Reading a nanobody interface on a gamma carbonic anhydrase family protein

The target, a gamma carbonic anhydrase family protein from Chloroflexota: MPRIADSTLVSETAYVIGDVEIGENSSVWHGAVIRGDLGEGQIGAGMRIGSGTHIEDNAVVHSATAIGNNVVIGHGAVVEAFKVGDNVLIGNNATLMATSEVGNFCVVAAGAVVLPGMRIPDRSFVVGAPAQIKGEVSAEHIEHMRLTRSLMAALAEEYKKDRSPVQRPE

The starting nanobody: QVQLVESGGGLVRTGGSLRLSCAASGSSSSMNFFKWYRQAPGLQREWIATILSRRVIKYASSVEGRFTGSRENEETVYLYLNNLEPEDTAVYYCEVFDEDFFESYWGQGTQVTVSS

Predicted structure:
């Protein structure tokens, strides 16, 4: 049974099933699928998703995935990684394949494919299919990630109040 | 390559108002993040506002309540400068971050001069 913090938005069209925990002030958007039904970790068998983490439209999170705090999983991304650290941006339509690991403060660019077994160190900027480490995450990248999270948090609050995510208050 | 053009600066009296605009062309991203900065002579560039969407706009405390940002579309943002004071005299810059290329682009700036 999923255990989701009260402050976390879960879209009525999202599908969250199995042994899933989601922390405070996160959001799960339209059409997203989170399945904690095949977990195989040494610590806990389910899926653990941190606080301030935003899972965008049509993203898929499956397998025994530990996803940290302050993560953005972009539209249509597929996350089957064993572990995703804190303060990570996973771009639109990126794929993190099973048994991969992503450290803290990483950017996985849109459309990138992280292959099974790949270990991405902290502060890596990763591009391509198959993914390669292009360089280190800069201060500008970290600011962009914070802004993206800020946008998602604001939109989640508007959705909770308005019940109509397409409506603009202006 | 993204090109930015700021406009709308000029000379205005204390208490007056201006509307600055920033237009980006050549961007590949629909989720560009626009920022406004200003730089007075001899001072460091100061962040003023970040425009994430039509509804989500963040302001520096120094200008909150007096300046208002808005987003017309994915390529154009405005900054409305109200109740201007001589201390607001600066070159105003727009920056856009292209999410697909993970790069920032800057305009050349537009001068705002506030006289007594």
């Amino acid at each position: 049974m999923p255990r989701i913090a009260d402050s976390t938005l879960v879209s009525e069209t999202a599908y969250v099933i199995g042994d899933v925990e989601i922390g405070e002030n996160s959001s799960v958007w339209h059409g997203a699928v989170i399945r904690g039904d095949l977990g195989e970790g040494q610590i806990g068998a389910g899926m653990r998703i941190g606080s301030g983490t935003h899972i965008e439209d049509n993203a898929v999170v499956h397998s025994a995935t530990a996803i940290g705090n302050n993560v953005v999983i972009g539209h249509g991304a597929v996350v089957e990684a064993f572990k995703v650290g804190d303060n990570v941006l996973i771009g639109n339509n990126a794929t993190l394949m099973a048994t991969s690991e992503v450290g803290n403060f990483c950017v996985v660019a849109a459309g990138a494919v992280v292959l099974p077994g790949m270990r991405i160190p902290d502060r890596s900027f990763v591009v391509g299919a198959p993914a390669q480490i292009k360089g280190e995450v800069s201060a500008e990248h970290i600011e962009h990630m914070r802004l993206t999270r800020s946008l998602m948090a604001a939109l989640a609050e508007e959705y909770k109040k308005d019940r109509s995510p397409v409506q603009r208050p202006e | 390559q993204v090109q930015l053009v700021e406009s709308g600066g000029g000379l205005v009296r204390t208490g007056g108002s201006l509307r600055l605009s920033c237009a980006a062309s050549g961007s590949s991203s629909s989720m560009n993040f626009f920022k406004w900065y200003r730089q007075a002579p001899g001072l460091q560039r100061e962040w003023i506002a970040t425009i994430l969407s039509r509804r989500v706009i963040k302001y520096a405390s120094s200008v909150e309540g007096r300046f208002t940002g808005s987003r017309e579309n994915e390529e154009t943002v405005y900054l409305y400068l109200n109740n201007l004071e001589p201390e607001d005299t600066a070159v105003y810059y727009c920056e856009v971050f292209d999410e697909d290329f993970f790069e920032s682009y800057w305009g050349q700036g537009t001068q705002v001069t506030v006289s007594s």

Residues are numbered sequentially along each chain, without an antibody numbering scheme. The site spans a helical stretch of the target from Glu140 to Asp162, strand residues including Leu89, Val107 and Phe125, and nearby loops. At the start, binder Phe33 in CDR1 rests on target Thr148, while Thr50, Leu52 and Val56 in CDR2 cover target Leu147, Leu151 and Ala154. In CDR3, Phe97 meets target His144, and Phe102 nestles among target Leu89, Val107, Phe125 and His141. Target Glu140 has a hydrogen bond with binder Ser104 and lies near the like charge of binder Glu95.

All structures and binding effects here are computed, and none has been tested by experiment. Each variant edits the best design so far, called the reference, and is compared with it.

What is the predicted verdict on F33T/R54H?

Result: Detrimental. In the reference, binder Phe33 lies against target Thr148, and binder Arg54 in CDR2 only grazes target Glu170. The variant has no reliable modeled placement, so its contacts cannot be read. Losing a broad aromatic ring seems the likelier cost, but the edits are not separated.

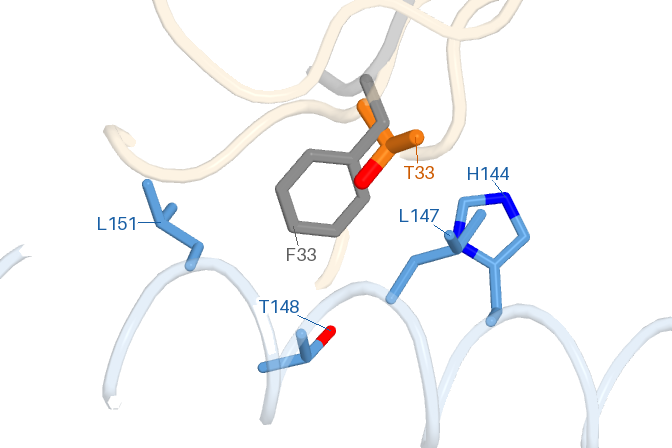
F33T near target His144, Leu147, Thr148 and Leu151, with the old side chain gray, the new one orange and target residues blue. Only one of the repeated predictions is pictured each time, with dashes for its possible hydrogen bonds; a bond that most other predictions lack is treated as absent in the text.

By your best estimate, does S53E/S104L strengthen, weaken or preserve binding?

Result: It weakens binding, by this estimate. Binder Ser53 in CDR2 has only a slight contact with target Leu151, while binder Ser104 hydrogen-bonds to target Glu140. Leucine cannot make that bond, and glutamate adds negative charge near an acid-rich helix. Either might matter, but the modeled complex is too uncertain to tell.

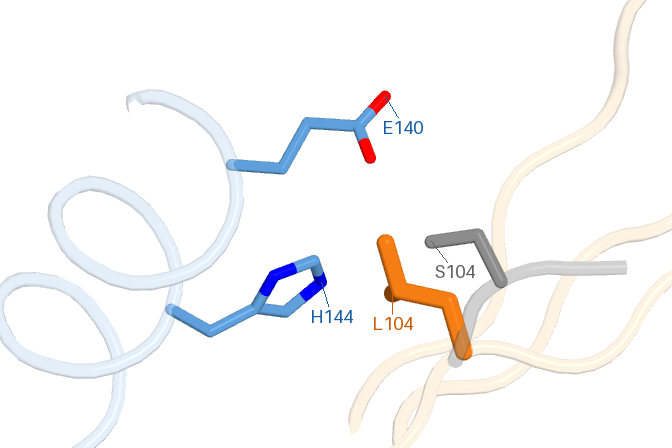
S104L with target Glu140 and His144.

What is F33Y/F97Q/E99F likely to do to binding?

Result: Likely diminish it. Binder Phe33 and Phe97 rest on target Thr148 and His144, respectively, and binder Glu99 in CDR3 skims both. Glutamine gives up the ring facing His144, a possible cost, but without a dependable structure no single edit can be blamed.

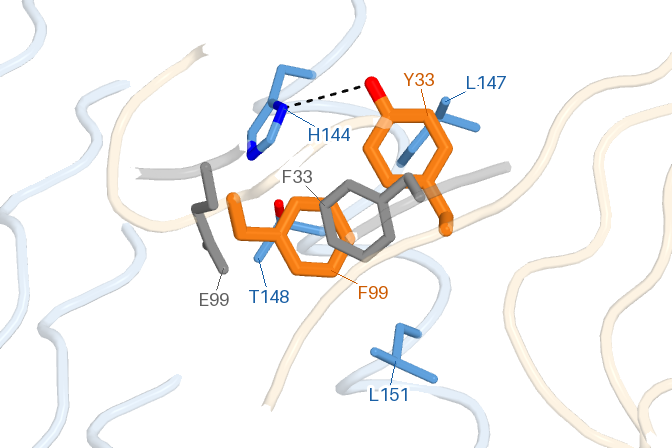
F33Y and E99F beside target His144, Leu147, Thr148 and Leu151.

What is the computed verdict on F33I/K35D/S104V?

Result: Detrimental. Again the model cannot place the binder with confidence. The edits remove the binder ring over target Thr148, the hydroxyl bonded to target Glu140, and the positive charge of binder Lys35 in CDR1, which brushes target Glu143 and Leu147. Aspartate there might repel Glu143. The starting design remains the reference.

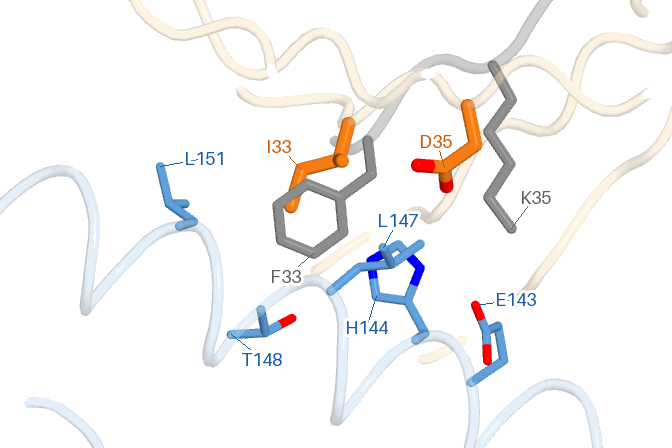
F33I and K35D with target Glu143, His144, Leu147, Thr148 and Leu151.

Would you estimate that E99R strengthens, weakens or preserves binding?

Result: It strengthens binding, by this estimate. Binder Glu99 hardly reaches target His144 and Thr148. Arginine instead forms a salt bridge with target Glu56, hydrogen-bonds to target Asn92 and leans on target Leu89. Its long chain and positive tip plausibly suit a spot where nonpolar surface adjoins an acid.

Other contacts shift too. Binder Asp100 gains a hydrogen bond to target Asn92, binder Phe102 adds target Met145, and binder Phe33 moves from target Thr148 to Leu147, while binder Val56 loses target Leu151. E99R enters the reference.

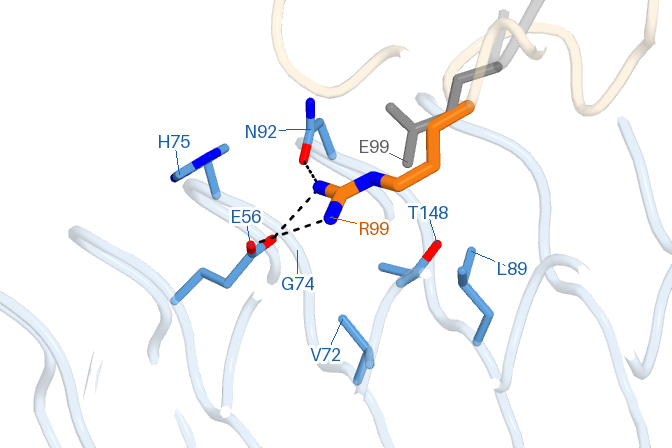
E99R among target Glu56, Val72, His75, Leu89 and Asn92.

How is F33L/F101Y/F102L likely to affect binding?

Result: It likely diminishes it. Binder Phe33 covers target His144 and Leu147, whereas leucine only grazes Thr148 and Leu151. Binder Leu102 keeps target Val107 and Phe125 and adds Ala109, but loses Leu89, His141 and Met145. Binder Met31 also leaves target Leu151. Position 101 in CDR3 makes no lasting contact with either side chain. The smaller leucines appear to cover less of the target than the rings do.

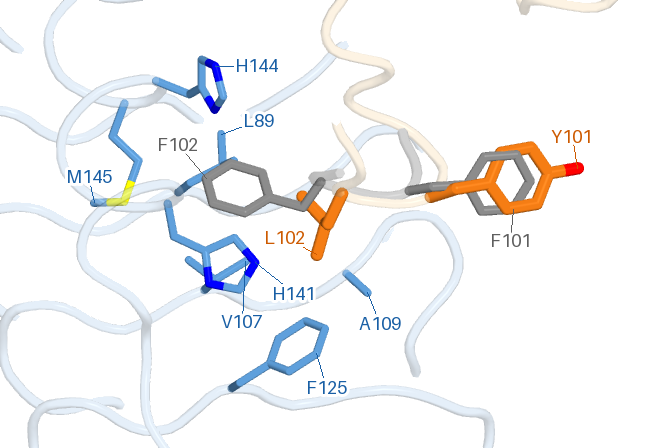
F102L and F101Y, with target Leu89, Val107, Ala109, Phe125, His141 and Met145.

What verdict is predicted for R54G/D100S?

Result: Detrimental. Binder position 54 has no persistent contact before or after. Binder Asp100 hydrogen-bonds to target Asn92, but serine merely brushes Ala110, and binder Arg99 loses its own bond to Asn92. Binder Phe33 trades target His144 for Thr148 and Leu151. The disrupted polar contacts offer an explanation, although glycine could also loosen CDR2.

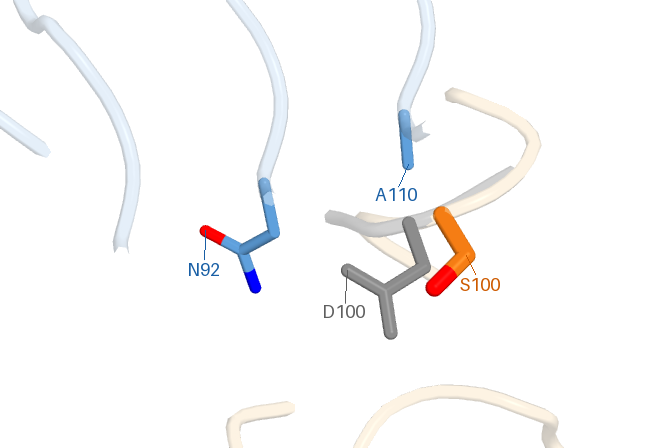
D100S beside target Asn92 and Ala110.

On your best estimate, is binding stronger, weaker or unchanged with M31L/F33Y?

Result: Stronger, by this estimate. Binder Met31 in CDR1 contacts target Leu151, and leucine reaches both Leu151 and Met152. Binder Tyr33 keeps the ring against target Leu147 and makes a hydrogen bond to His144, where phenylalanine only packed. Wider nonpolar contact and the hydroxyl could each help. Tyr33 also appears in an earlier variant that fares worse, so its companions or surroundings matter. Both edits are carried forward.

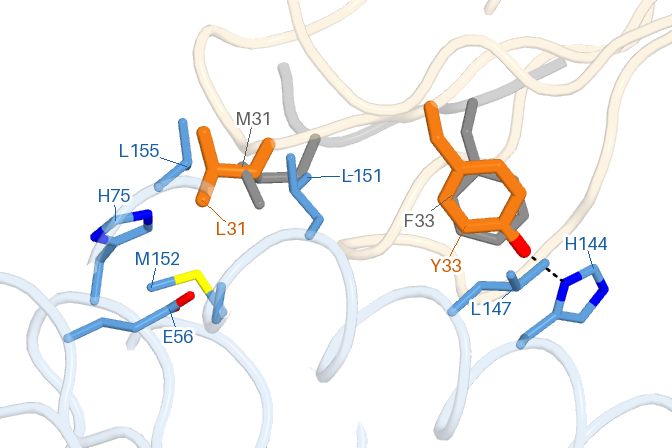
M31L and F33Y with target His144, Leu147, Leu151 and Met152.

What would N32H/R99M likely do to binding?

Result: Likely diminish it sharply. Binder Asn32 in CDR1 is in faint contact with target Leu151, while binder Arg99 pairs with target Glu56 and hydrogen-bonds to Asn92. No trustworthy arrangement emerges for the variant. Methionine has length but no charge, so the lost salt bridge is a natural suspect, though His32 may contribute.

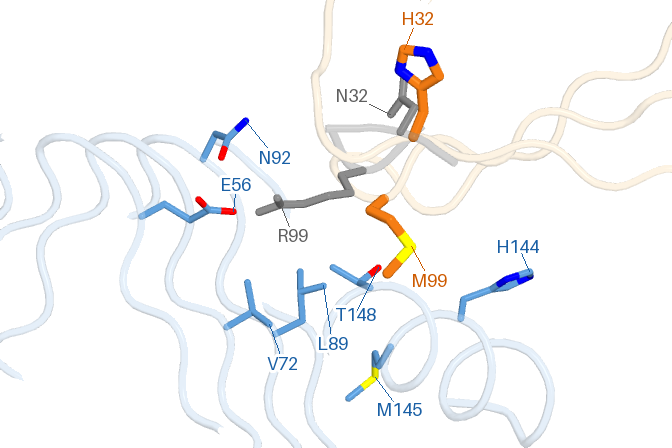
R99M and N32H, with target Glu56, Leu89, Asn92 and Thr148.

What is the modeled verdict on Y33H/F97Y?

Result: Strongly detrimental. Binder His33 still lies against target His144 and Leu147 but lacks tyrosine's hydrogen bond. Binder Tyr97 contacts His144 much as phenylalanine does. Both edits keep a ring, and these modest contact changes do not explain so large a decline.

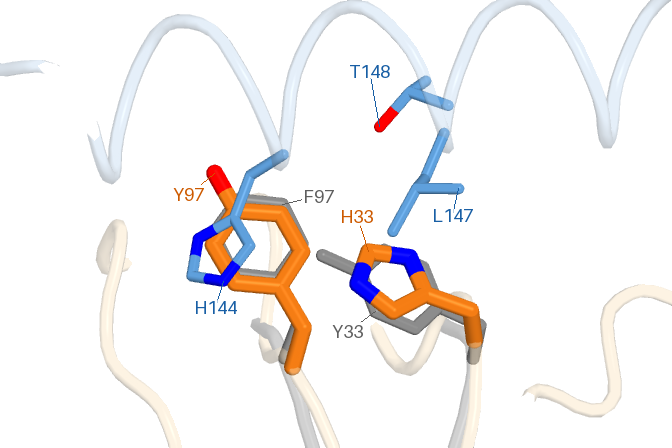
Y33H and F97Y around target His144, Leu147 and Thr148.

What is your estimate for L31F/F102Y: does it strengthen, weaken or preserve binding?

Result: It weakens binding greatly, by this estimate. Binder Phe31 abandons target Leu151 and Met152 for His75. Binder Tyr102 keeps target Leu89, Val107, Phe125 and His141, adds His144, and hydrogen-bonds to the backbone of His141 and Met145. New bonds do not guarantee a gain: burying a hydroxyl may be costly, or the contacts lost at position 31 may dominate.

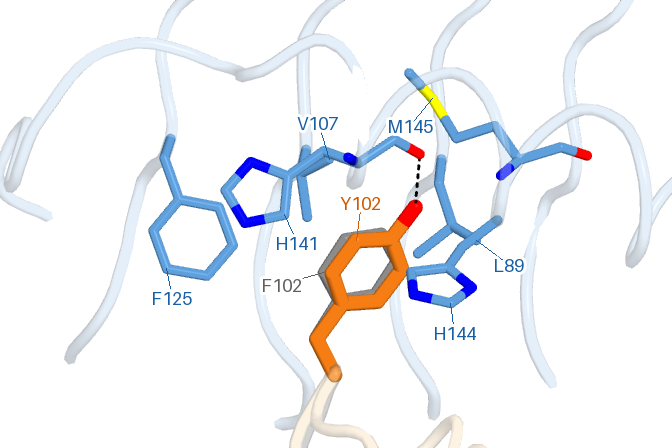
F102Y among target Leu89, Val107, Phe125, His141, His144 and Met145.

What is S104D likely to do to binding?

Result: Likely little or nothing. By now binder Ser104 hydrogen-bonds to target His144. Aspartate keeps that bond and adds some packing against the same residue, suggesting that either small polar side chain will serve. The reference keeps serine.

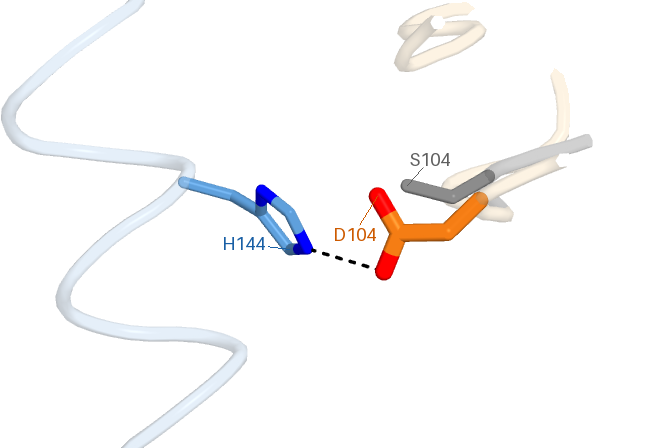
S104D next to target His144.

What is the predicted verdict on N32W/R55K/F97Y?

Result: Strongly detrimental. In the reference, binder Asn32 skims target Leu151, Arg55 in CDR2 lies along target Glu158, and Phe97 rests on target His144. The variant's placement is unreliable. Tryptophan may crowd the interface, and Tyr97 now features in a second steep decline, but neither is tested alone.

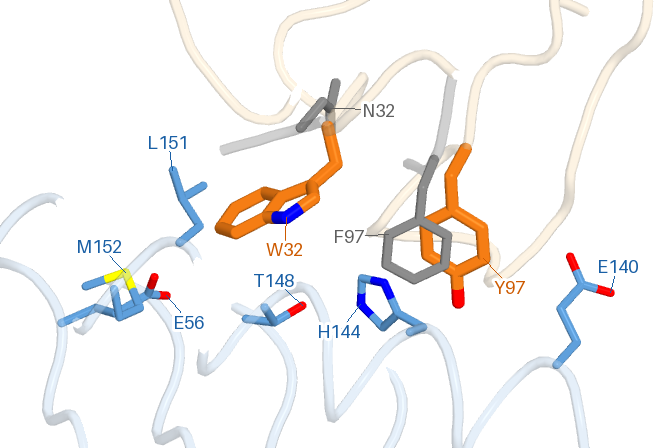
N32W and F97Y with target His144, Thr148, Leu151 and Met152.

By your estimate, does D100L strengthen, weaken or preserve binding?

Result: It weakens binding, by this estimate. Binder Asp100's hydrogen bond to target Asn92 gives way to a glancing contact with Ala110, as it does with serine. This edit stands alone, so it gives more direct support for aspartate here, probably because the carboxylate has the reach and chemistry to accept a bond from Asn92.

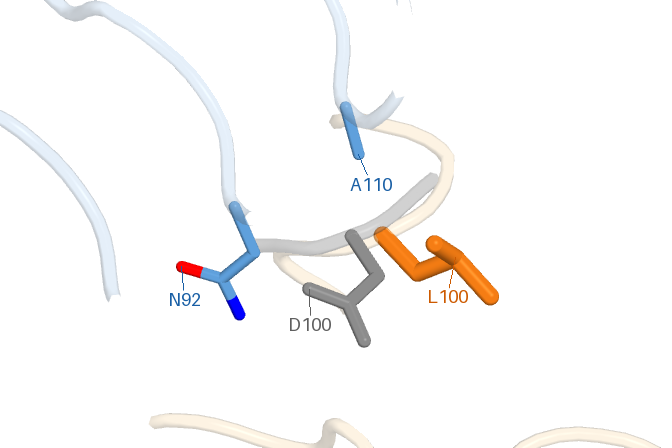
D100L near target Asn92 and Ala110.

What effect is K35R/S53T likely to have on binding?

Result: It likely enhances it. Binder Lys35 only grazes target Leu147, whereas arginine settles against it. Binder Thr53 keeps the hydrogen bond that serine now makes to target Glu158, and adds packing against Leu155 and Glu158, presumably through its extra methyl group. Each edit preserves the residue's character while extending its contact. They share the credit and join the reference.

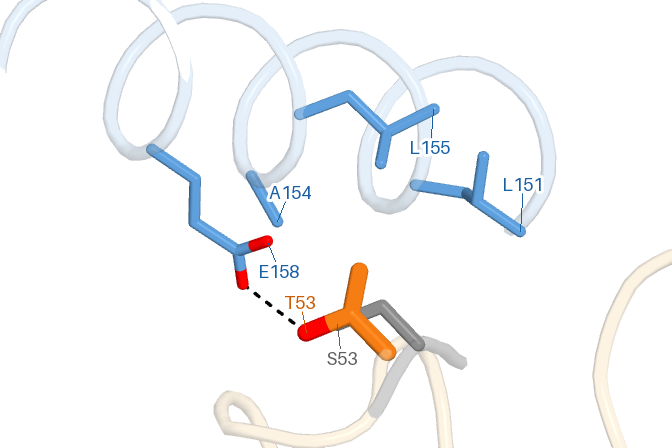
S53T with target Leu151, Ala154, Leu155 and Glu158.

What is the computed verdict on Y33R?

Result: Strongly detrimental. Binder Tyr33 hydrogen-bonds to target His144 and covers Leu147; with arginine, no credible complex is modeled. A flexible, charged side chain seems a poor substitute for a ring on this partly nonpolar patch, even with target Glu143 nearby.

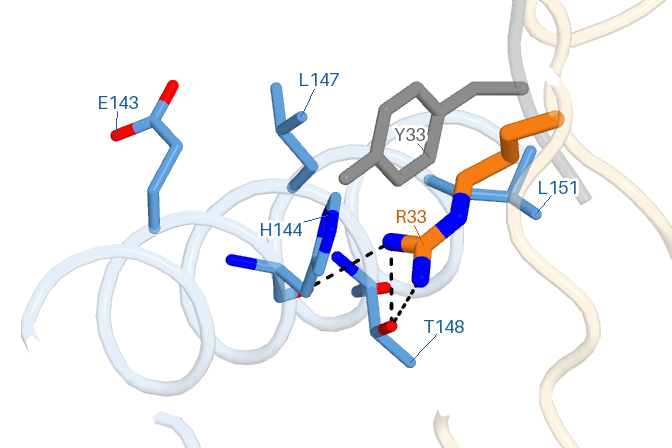
Y33R beside target Glu143, His144, Leu147, Thr148 and Leu151.

Would you expect Y33F/V56K/S104G to strengthen, weaken or preserve binding?

Result: It is expected to strengthen binding. Binder Phe33 lies against target His144 and Leu147, giving up tyrosine's hydrogen bond. Binder Lys56 contacts target Ala154, as valine does. Binder Gly104 loses serine's bond to His144 and scarcely reaches it. Meanwhile binder Arg35 and Glu95 both gain hydrogen bonds to His144. Removing the hydroxyls may let these partners take over, though no edit is isolated. All three are kept.

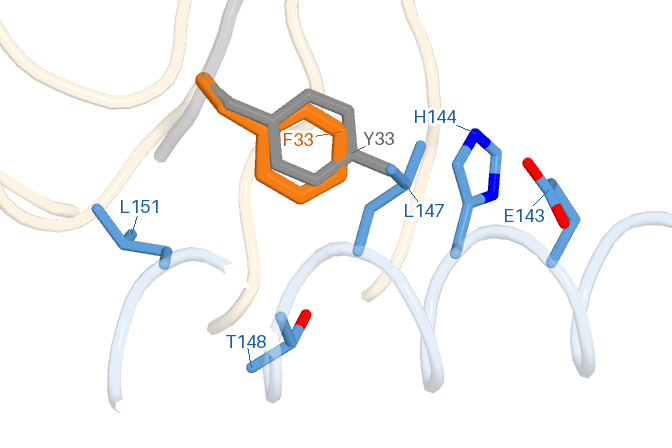
Y33F with target Glu143, His144, Leu147, Thr148 and Leu151.

This variant is the best overall, predicted to be far better than the start and to have a confidently modeled interface. It carries M31L/K35R/S53T/V56K/E99R/S104G, with position 33 back to phenylalanine.

Its sequence: QVQLVESGGGLVRTGGSLRLSCAASGSSSSLNFFRWYRQAPGLQREWIATILTRRKIKYASSVEGRFTGSRENEETVYLYLNNLEPEDTAVYYCEVFDRDFFEGYWGQGTQVTVSS

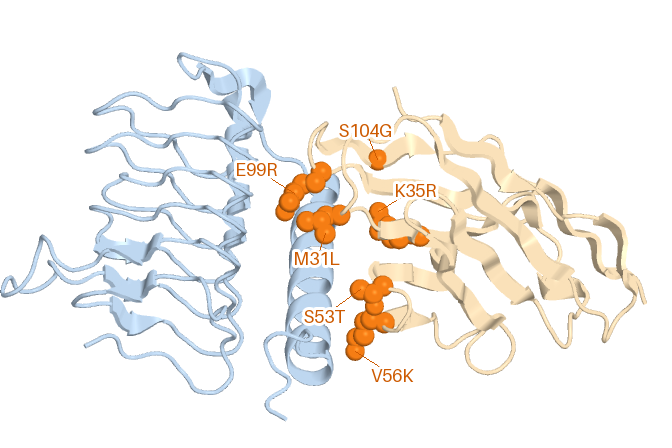
The whole final complex, with the target pale blue, the binder pale orange and side chains that differ from the start as orange spheres.

For this target, the predictions favor aromatic cover ringed by well-matched polar contacts. Binder Phe102 fills the patch formed by target Leu89, Val107, Phe125, His141 and Met145, Phe97 rests on target His144, and phenylalanine or tyrosine at 33 covers target Leu147. Along the helix, the favored binder has leucine at 31 and 52 near target Leu151, and Thr53 offering both a hydroxyl and a methyl group to target Glu158 and Leu155.

The models also favor binder arginines opposite target acids: Arg99 with Glu56, Arg35 with Glu143 and Arg55 with Asp162. Binder Asp100 suits target Asn92, and position 104 accommodates glycine, serine or aspartate. Like charges remain close between binder Glu95 and target Glu140, and between binder Lys58 and target Arg146, and no variant tests relieving them.

The clearest edits to avoid, by these predictions, are arginine at binder position 33 and leucine at 100. Combined edits also caution against smaller side chains at 33, replacing Phe97, Arg99 or Phe102, larger rings at 31 or 32, and branched nonpolar side chains at 104.